Nanobody design against a hemerythrin family protein from Aquificales

A glycine, with no side chain to cover its backbone, lies in the middle of the helical site addressed here on a hemerythrin family protein from Aquificales. All structures and binding outcomes below are computer predictions, not measurements.

Target sequence: MIEFGSELILGIENIDKEHRTLVDMLNHTYKLLKTSDAKDKDKIAEINEFFIGNLIAYVELHLNNEEEFMKSIEYPELSSHKLVHGIFRSEIYNLLPYVERGDPKGYRQALSLSWGWLYNHIARTDKKYAVWAKKHIKF

Starting nanobody: QVQLVESGGGLVQVGGSLRLSCVVSGSIRYSYAMGWYRQAPGKRREMVADIFAFGITNYAGSVKGRFTISRDNAKKTSYLQMNNVKPEDTGVYYCRLWTYNSYWGQGTQVTVSS

Folding the sequences together gives this model.
Amino acid sequence: MIEFGSELILGIENIDKEHRTLVDMLNHTYKLLKTSDAKDKDKIAEINEFFIGNLIAYVELHLNNEEEFMKSIEYPELSSHKLVHGIFRSEIYNLLPYVERGDPKGYRQALSLSWGWLYNHIARTDKKYAVWAKKHIKF
Amino acid sequence: QVQLVESGGGLVQVGGSLRLSCVVSGSIRYSYAMGWYRQAPGKRREMVADIFAFGITNYAGSVKGRFTISRDNAKKTSYLQMNNVKPEDTGVYYCRLWTYNSYWGQGTQVTVSS
Repeated sequence: MIEFGSELILGIENIDKEHRTLVDMLNHTYKLLKTSDAKDKDKIAEINEFFIGNLIAYVELHLNNEEEFMKSIEYPELSSHKLVHGIFRSEIYNLLPYVERGDPKGYRQALSLSWGWLYNHIARTDKKYAVWAKKHIKF
Repeated sequence: QVQLVESGGGLVQVGGSLRLSCVVSGSIRYSYAMGWYRQAPGKRREMVADIFAFGITNYAGSVKGRFTISRDNAKKTSYLQMNNVKPEDTGVYYCRLWTYNSYWGQGTQVTVSS
């Protein structure tokens, strides 16, 4: 379980709300996995639908919104930040076949990757544009 | 195997209301996130609204407060309630099912007249 601590708060209301939603979806996916039986096809389908159809979909929405925000404030490192987003997208897409097969190990790997990436991305990489914006842009 | 069919489009007067429906058929067991997009003549397709699990929604700024996305999971249907429509709402409205392959409907025309 992940707590949304102060180190994840950027001070940008819409972005912080989206980050809280991502954490909530990750925690829900963990809950589904805790109660799953690899032989229960209906439970595996529920996890697949939530992970692929909600969590991953929301991640893509969020990354696009974040890039538009950085563009709107003319953040000078936008291009390098987009590359980081692209790498994450590629890594997640490489895991999707394992998730679709209903492999519990594949789910745990995908969640661990997603959490580790999300935490570091928000706490370190996203923080950079938030700090830059506070120094250079009134919003 | 998965098909999305929009309905409910048509002519609507400025300030009026219209409700679009998108029915999903095929081997979908649980509701995936769904969205509505639109494309006006000469413009690229743009997001209008998305609906996720737990009632989480997202709206384009131009429609916030006027449009409401909803869903009926038992009927595998997403709805877009369009209130107080404006001429700029004219376009073809597409339903989208959020998967990594993404499924789209055929589109339904909405025309806002004065």

Numbering is sequential along each chain, not by an antibody scheme. Mutations are always in the binder, and each variant is compared with the template, the best design so far.

Variant 1. Y30I, in CDR1, leaves the modelled interaction about the same, and the template stays. Neither side chain touches the target steadily. The salt bridge from binder Arg29 to target Asp42 disappears at no evident cost.

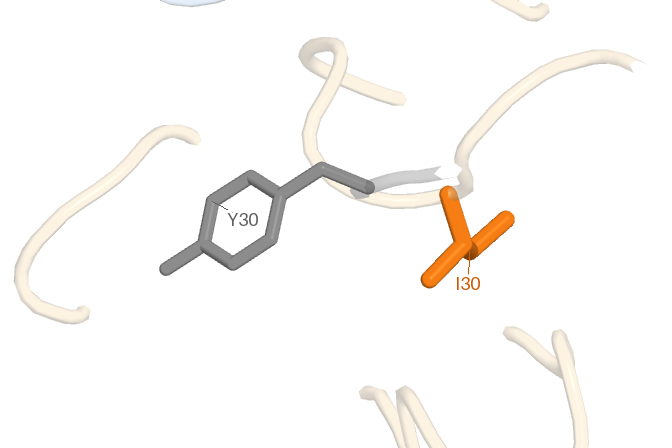
Y30I with the old binder laid onto the new pose, old side chain gray and new orange; target residues, blue elsewhere, are too distant to be drawn. Dashes in these pictures mark polar contacts in a single prediction; the description keeps to bonds found in a majority of the models.

Variant 2. With Y32S, in CDR1, the modelled interaction gets stronger, and this becomes the template. Serine keeps the tyrosine's packing against target Glu49 and Gly53 and adds a hydrogen bond to Glu49. Binder Arg29 trades its Asp42 salt bridge for packing on target Glu46, and binder Trp98 reaches Gly53. A small polar residue probably lets the loops settle closer to the helix.

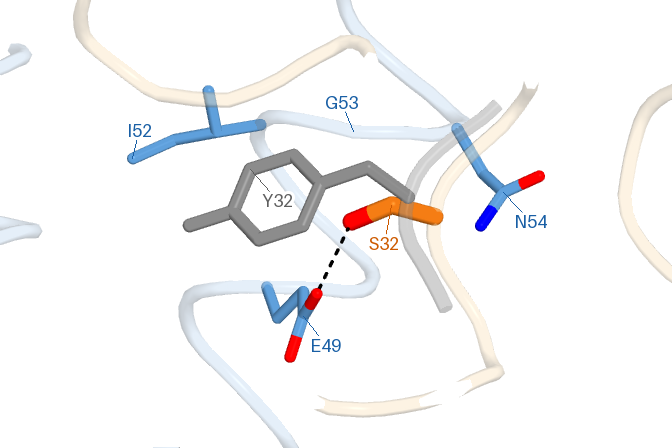
Y32S beside target Glu49, Ile52, Gly53 and Asn54.

Variant 3. F54W, in CDR2, strengthens the modelled interaction and is carried forward. Phenylalanine rests on target His28 and Phe50; tryptophan keeps both and extends to Asp24 and Met25. The broader ring likely covers more of this partly nonpolar patch.

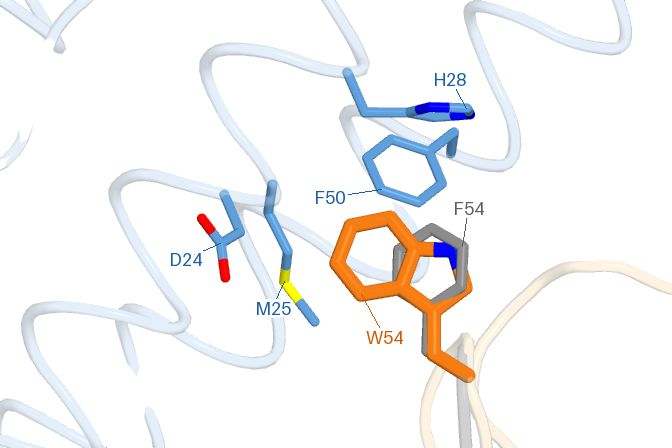
F54W with target Asp24, Met25, His28 and Phe50.

Variant 4. S32E makes the modelled interaction far weaker and is dropped. In the template, serine lies against target Gly53 and hydrogen-bonds to the Glu49 backbone. With glutamate, no reliable binding arrangement emerges. A negative charge so near Glu49 is a plausible cause.

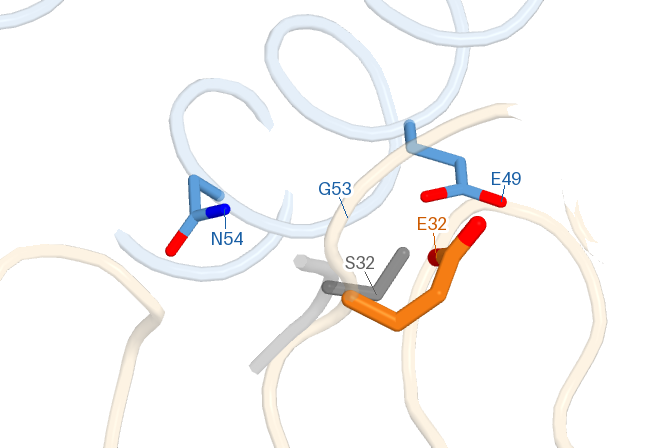
S32E laid onto the template's pose, with target Glu49, Gly53 and Asn54.

Variant 5. I28M, Y30N and S31N together leave the modelled interaction much as it was, and are not kept. Position 28 only grazes target Glu49 with either residue, and position 30 loses its faint touch there. Asn31 replaces the serine's hydrogen bonds to Glu49 with packing, while retaining the backbone hydrogen bond with target Asn54. This part of CDR1 appears tolerant.

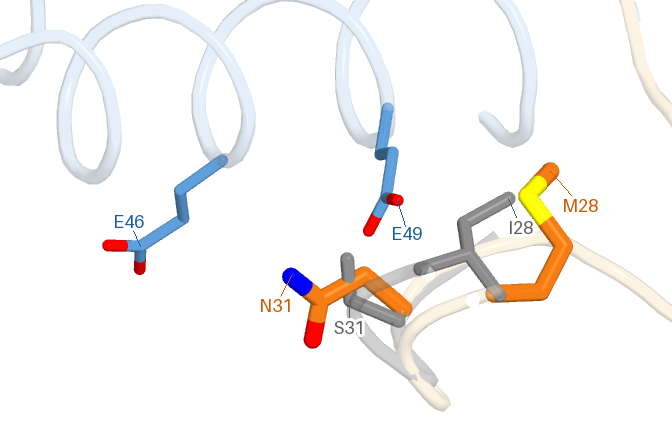
S31N and I28M near target Glu46 and Glu49.

Variant 6. After I56L, in CDR2, the modelled interaction is far weaker, so the template stands. The isoleucine only brushes target Thr21, Met25 and Tyr58, yet the leucine variant has no dependable pose. Such light contacts do not explain the loss; isoleucine's branching near the backbone may help shape the loop.

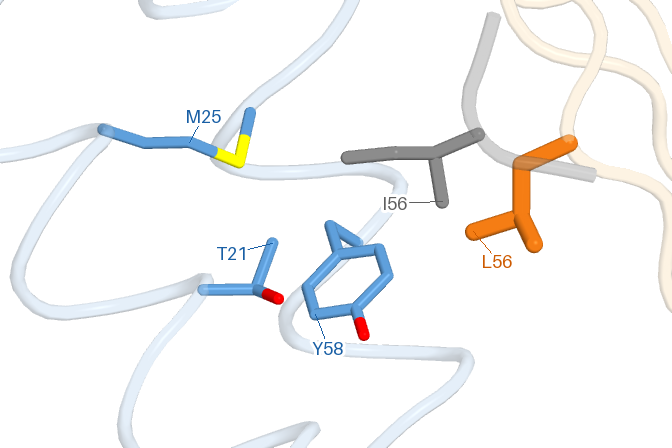
I56L with target Thr21, Met25 and Tyr58.

Variant 7. T99N, Y100L and N101P, all in CDR3, give a stronger modelled interaction and form the new template. Binder Tyr100 lies on target Leu96, Pro97 and Glu100, whereas Leu100 sits among target Ile52, Ile56, Tyr93 and Leu96, a hydrophobic group well suited to an aliphatic side chain. Position 99 still just grazes Ile52, position 101 still has no steady contact, and binder Ala53 leaves target Phe50. Leucine may be the main contributor, but no variant isolates it, and proline could also stiffen the loop.

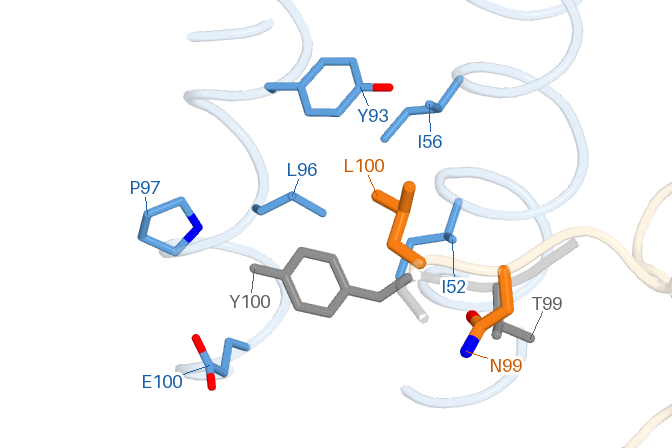
Y100L and T99N with target Ile52, Ile56, Tyr93, Leu96, Pro97 and Glu100.

Variant 8. S31D, D50E and L100I bring no real change in the modelled interaction, and the template is retained. Ile100 meets the same four target residues as leucine, suggesting that either shape fits. Asp31 loses the hydrogen bonds to target Glu49 but keeps the backbone bond with Asn54, on which binder Ala53 now packs. Position 50 remains at the fringe of target Leu61.

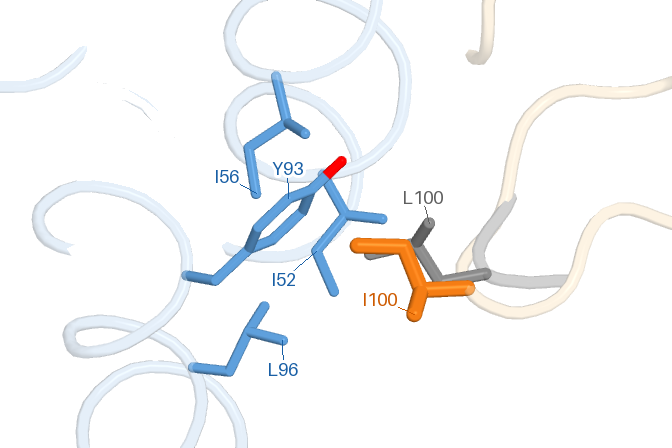
L100I among target Ile52, Ile56, Tyr93 and Leu96.

Variant 9. Under R29G, in CDR1, the modelled interaction holds level; the template keeps arginine. Glycine gives up packing against target Ala45, Glu46 and Glu49 but preserves the backbone hydrogen bond with Glu49. The arginine side chain seems to add little, despite its acidic surroundings.

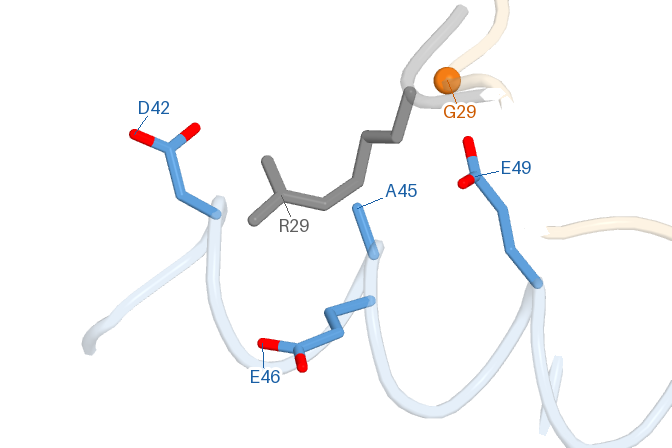
R29G near target Asp42, Ala45, Glu46 and Glu49.

Variant 10. S31R, F52L and W98L, one in each CDR, greatly weaken the modelled interaction and are discarded. Arg31 packs on target Glu49 instead of hydrogen-bonding to it. Leu52 keeps target Ala57 and Tyr58 but loses Met25 and Leu61. Binder Trp98 covers target Gly53, Ala57 and Glu60, while leucine hardly reaches the first two, and binder Leu100 also loses target Tyr93. This variant alone cannot apportion the blame.

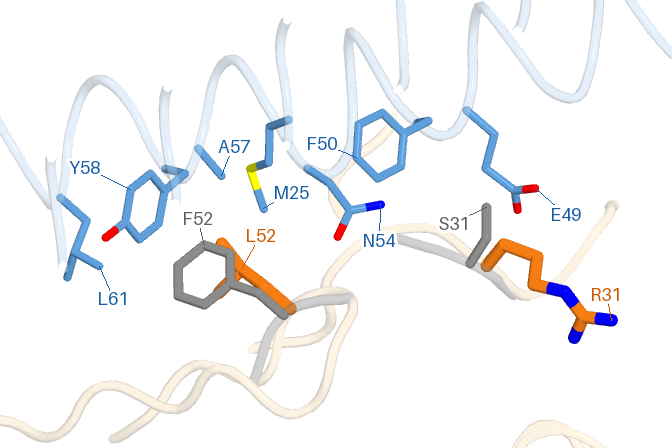
F52L and S31R with target Met25, Glu49, Phe50, Asn54, Ala57, Tyr58 and Leu61.

Variant 11. The mutation F52I, in CDR2, yields a weaker modelled interaction and is not adopted. Phenylalanine spans target Met25, Ala57, Tyr58 and Leu61; isoleucine touches only Asn54 and Tyr58. New contacts from binder Ala33 and Ala53 to Asn54, and from binder Ile56 to Tyr58, do not compensate. A side chain branched next to the backbone may fit poorly here and fail to reach Ala57.

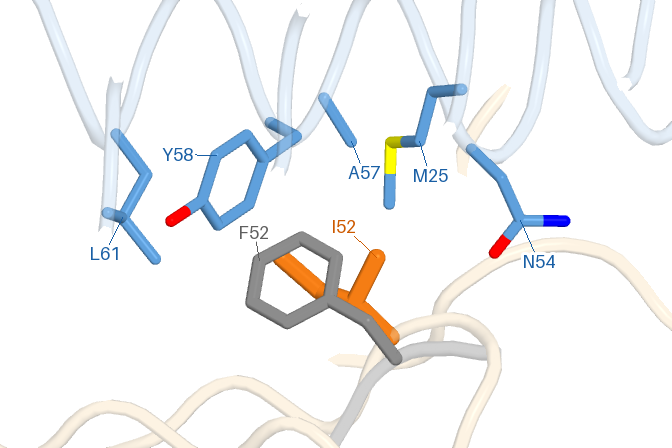
F52I with target Met25, Asn54, Ala57, Tyr58 and Leu61.

Variant 12. A33P, in CDR1, sharply weakens the modelled interaction, and alanine stays. The alanine forms a backbone-to-backbone hydrogen bond with target Gly53. Proline, which has no amide hydrogen, merely packs against Gly53 and Asn54. Binder Ser32, Trp98 and Leu100 lose target Gly53, Glu60 and Tyr93 respectively, which suggests that the bond helps seat both CDR1 and CDR3.

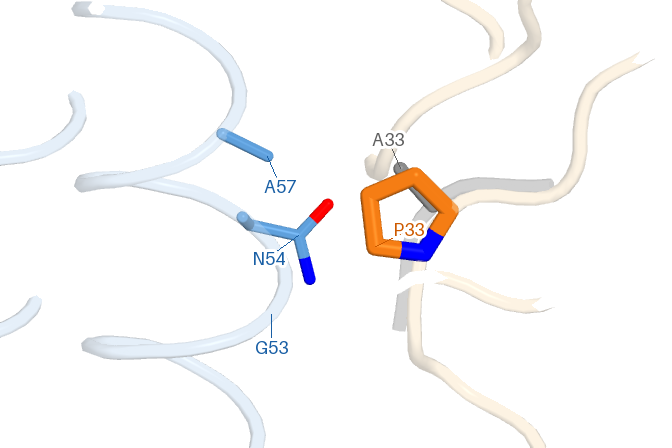
A33P beside target Gly53, Asn54 and Ala57.

Variant 13. With F52L alone, the modelled interaction is essentially unchanged, as is the template. Leucine gives up target Met25 and Leu61 but holds Tyr58 and, unlike isoleucine, Ala57. Binder Ala53 and Ile56 gain packing on target Asn54 and Tyr58. An aromatic ring thus seems optional, and the loss in variant 10 probably comes from W98L, S31R or the combination.

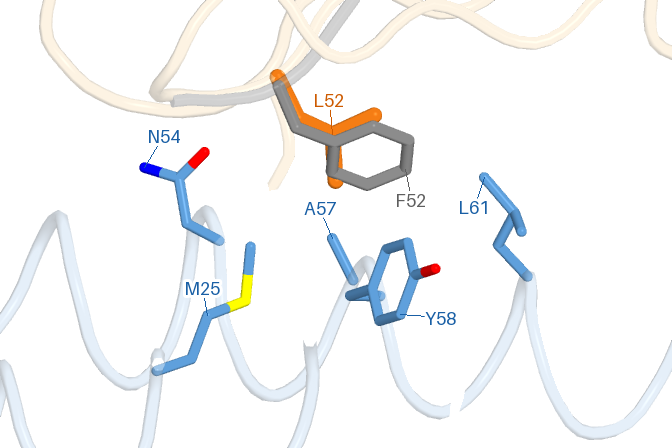
F52L with target Met25, Asn54, Ala57, Tyr58 and Leu61.

Variant 14. Y30T, S32Y and A33N leave the modelled interaction much weaker and are set aside. In the template, binder Tyr30 skims target Glu49, Ser32 packs on Gly53, and Ala33 bonds to the Gly53 backbone. The variant cannot be placed with confidence. Two larger residues may crowd the helix, although the starting design accommodates Tyr32 and the effects cannot be separated.

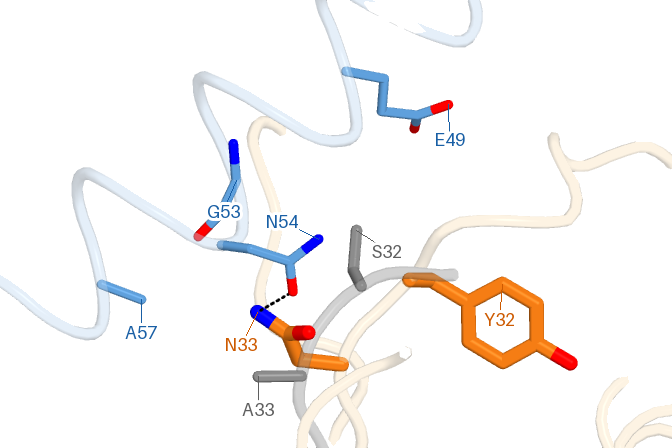
A33N and S32Y with target Glu49, Gly53, Asn54 and Ala57.

Variant 15. F52R weakens the modelled interaction severely and is not carried forward. The binder adopts a different pose, with arginine packing on and hydrogen-bonding to target Asn94 and Tyr98. The phenylalanine's largely nonpolar site, around target Met25, Ala57, Tyr58 and Leu61, probably cannot accommodate a charge.

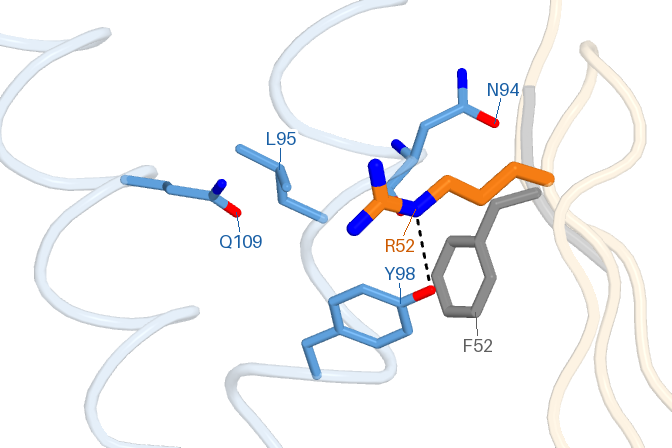
F52R with the old binder laid onto the new pose, near target Asn94, Leu95, Tyr98 and Gln109.

Variant 16. Y30W makes no appreciable difference to the modelled interaction, and the template remains. A backbone hydrogen bond with target Glu49 replaces the tyrosine's glancing contact. As with isoleucine and asparagine, the side chain here seems to matter little.

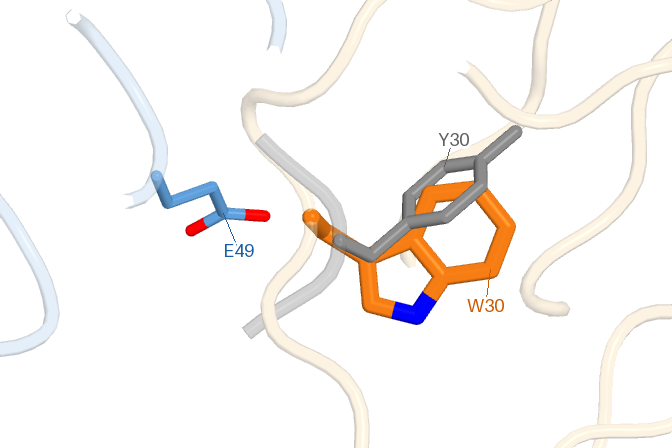
Y30W beside target Glu49.

The best design overall is variant 7, carrying Y32S, F54W, T99N, Y100L and N101P. Its modelled interaction is far stronger than that of the starting nanobody, and its interface is predicted with confidence.

Final nanobody: QVQLVESGGGLVQVGGSLRLSCVVSGSIRYSSAMGWYRQAPGKRREMVADIFAWGITNYAGSVKGRFTISRDNAKKTSYLQMNNVKPEDTGVYYCRLWNLPSYWGQGTQVTVSS

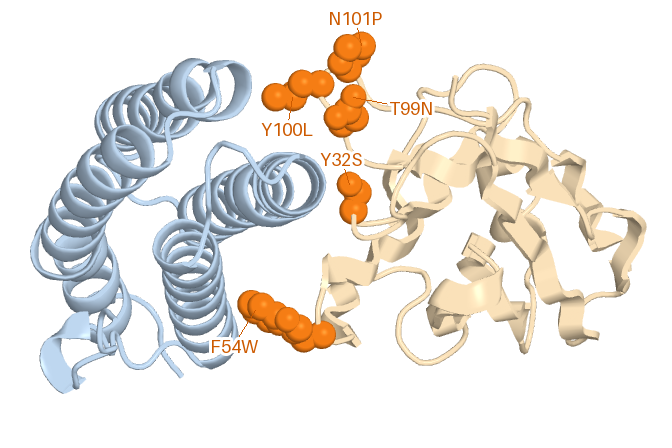
The final complex, target pale blue and binder pale orange, with side chains that differ from the start as orange spheres.

The predictions favor a binder that lies close against target Gly53, with a small, uncharged serine at binder position 32 and an alanine at 33 whose backbone is free to hydrogen-bond. Around this centre they favor nonpolar packing: tryptophan at 54 over target Met25, His28 and Phe50; phenylalanine or leucine at 52 against target Ala57 and Tyr58; and leucine or isoleucine at 100 among target Ile52, Ile56, Tyr93 and Leu96. Binder Ile56 is best retained, as is Trp98, though it is never mutated alone. Binder positions 28 to 30 appear permissive. The predictions disfavor glutamate at 32, proline at 33, joint enlargement of 32 and 33, isoleucine or arginine at 52, and leucine at 56.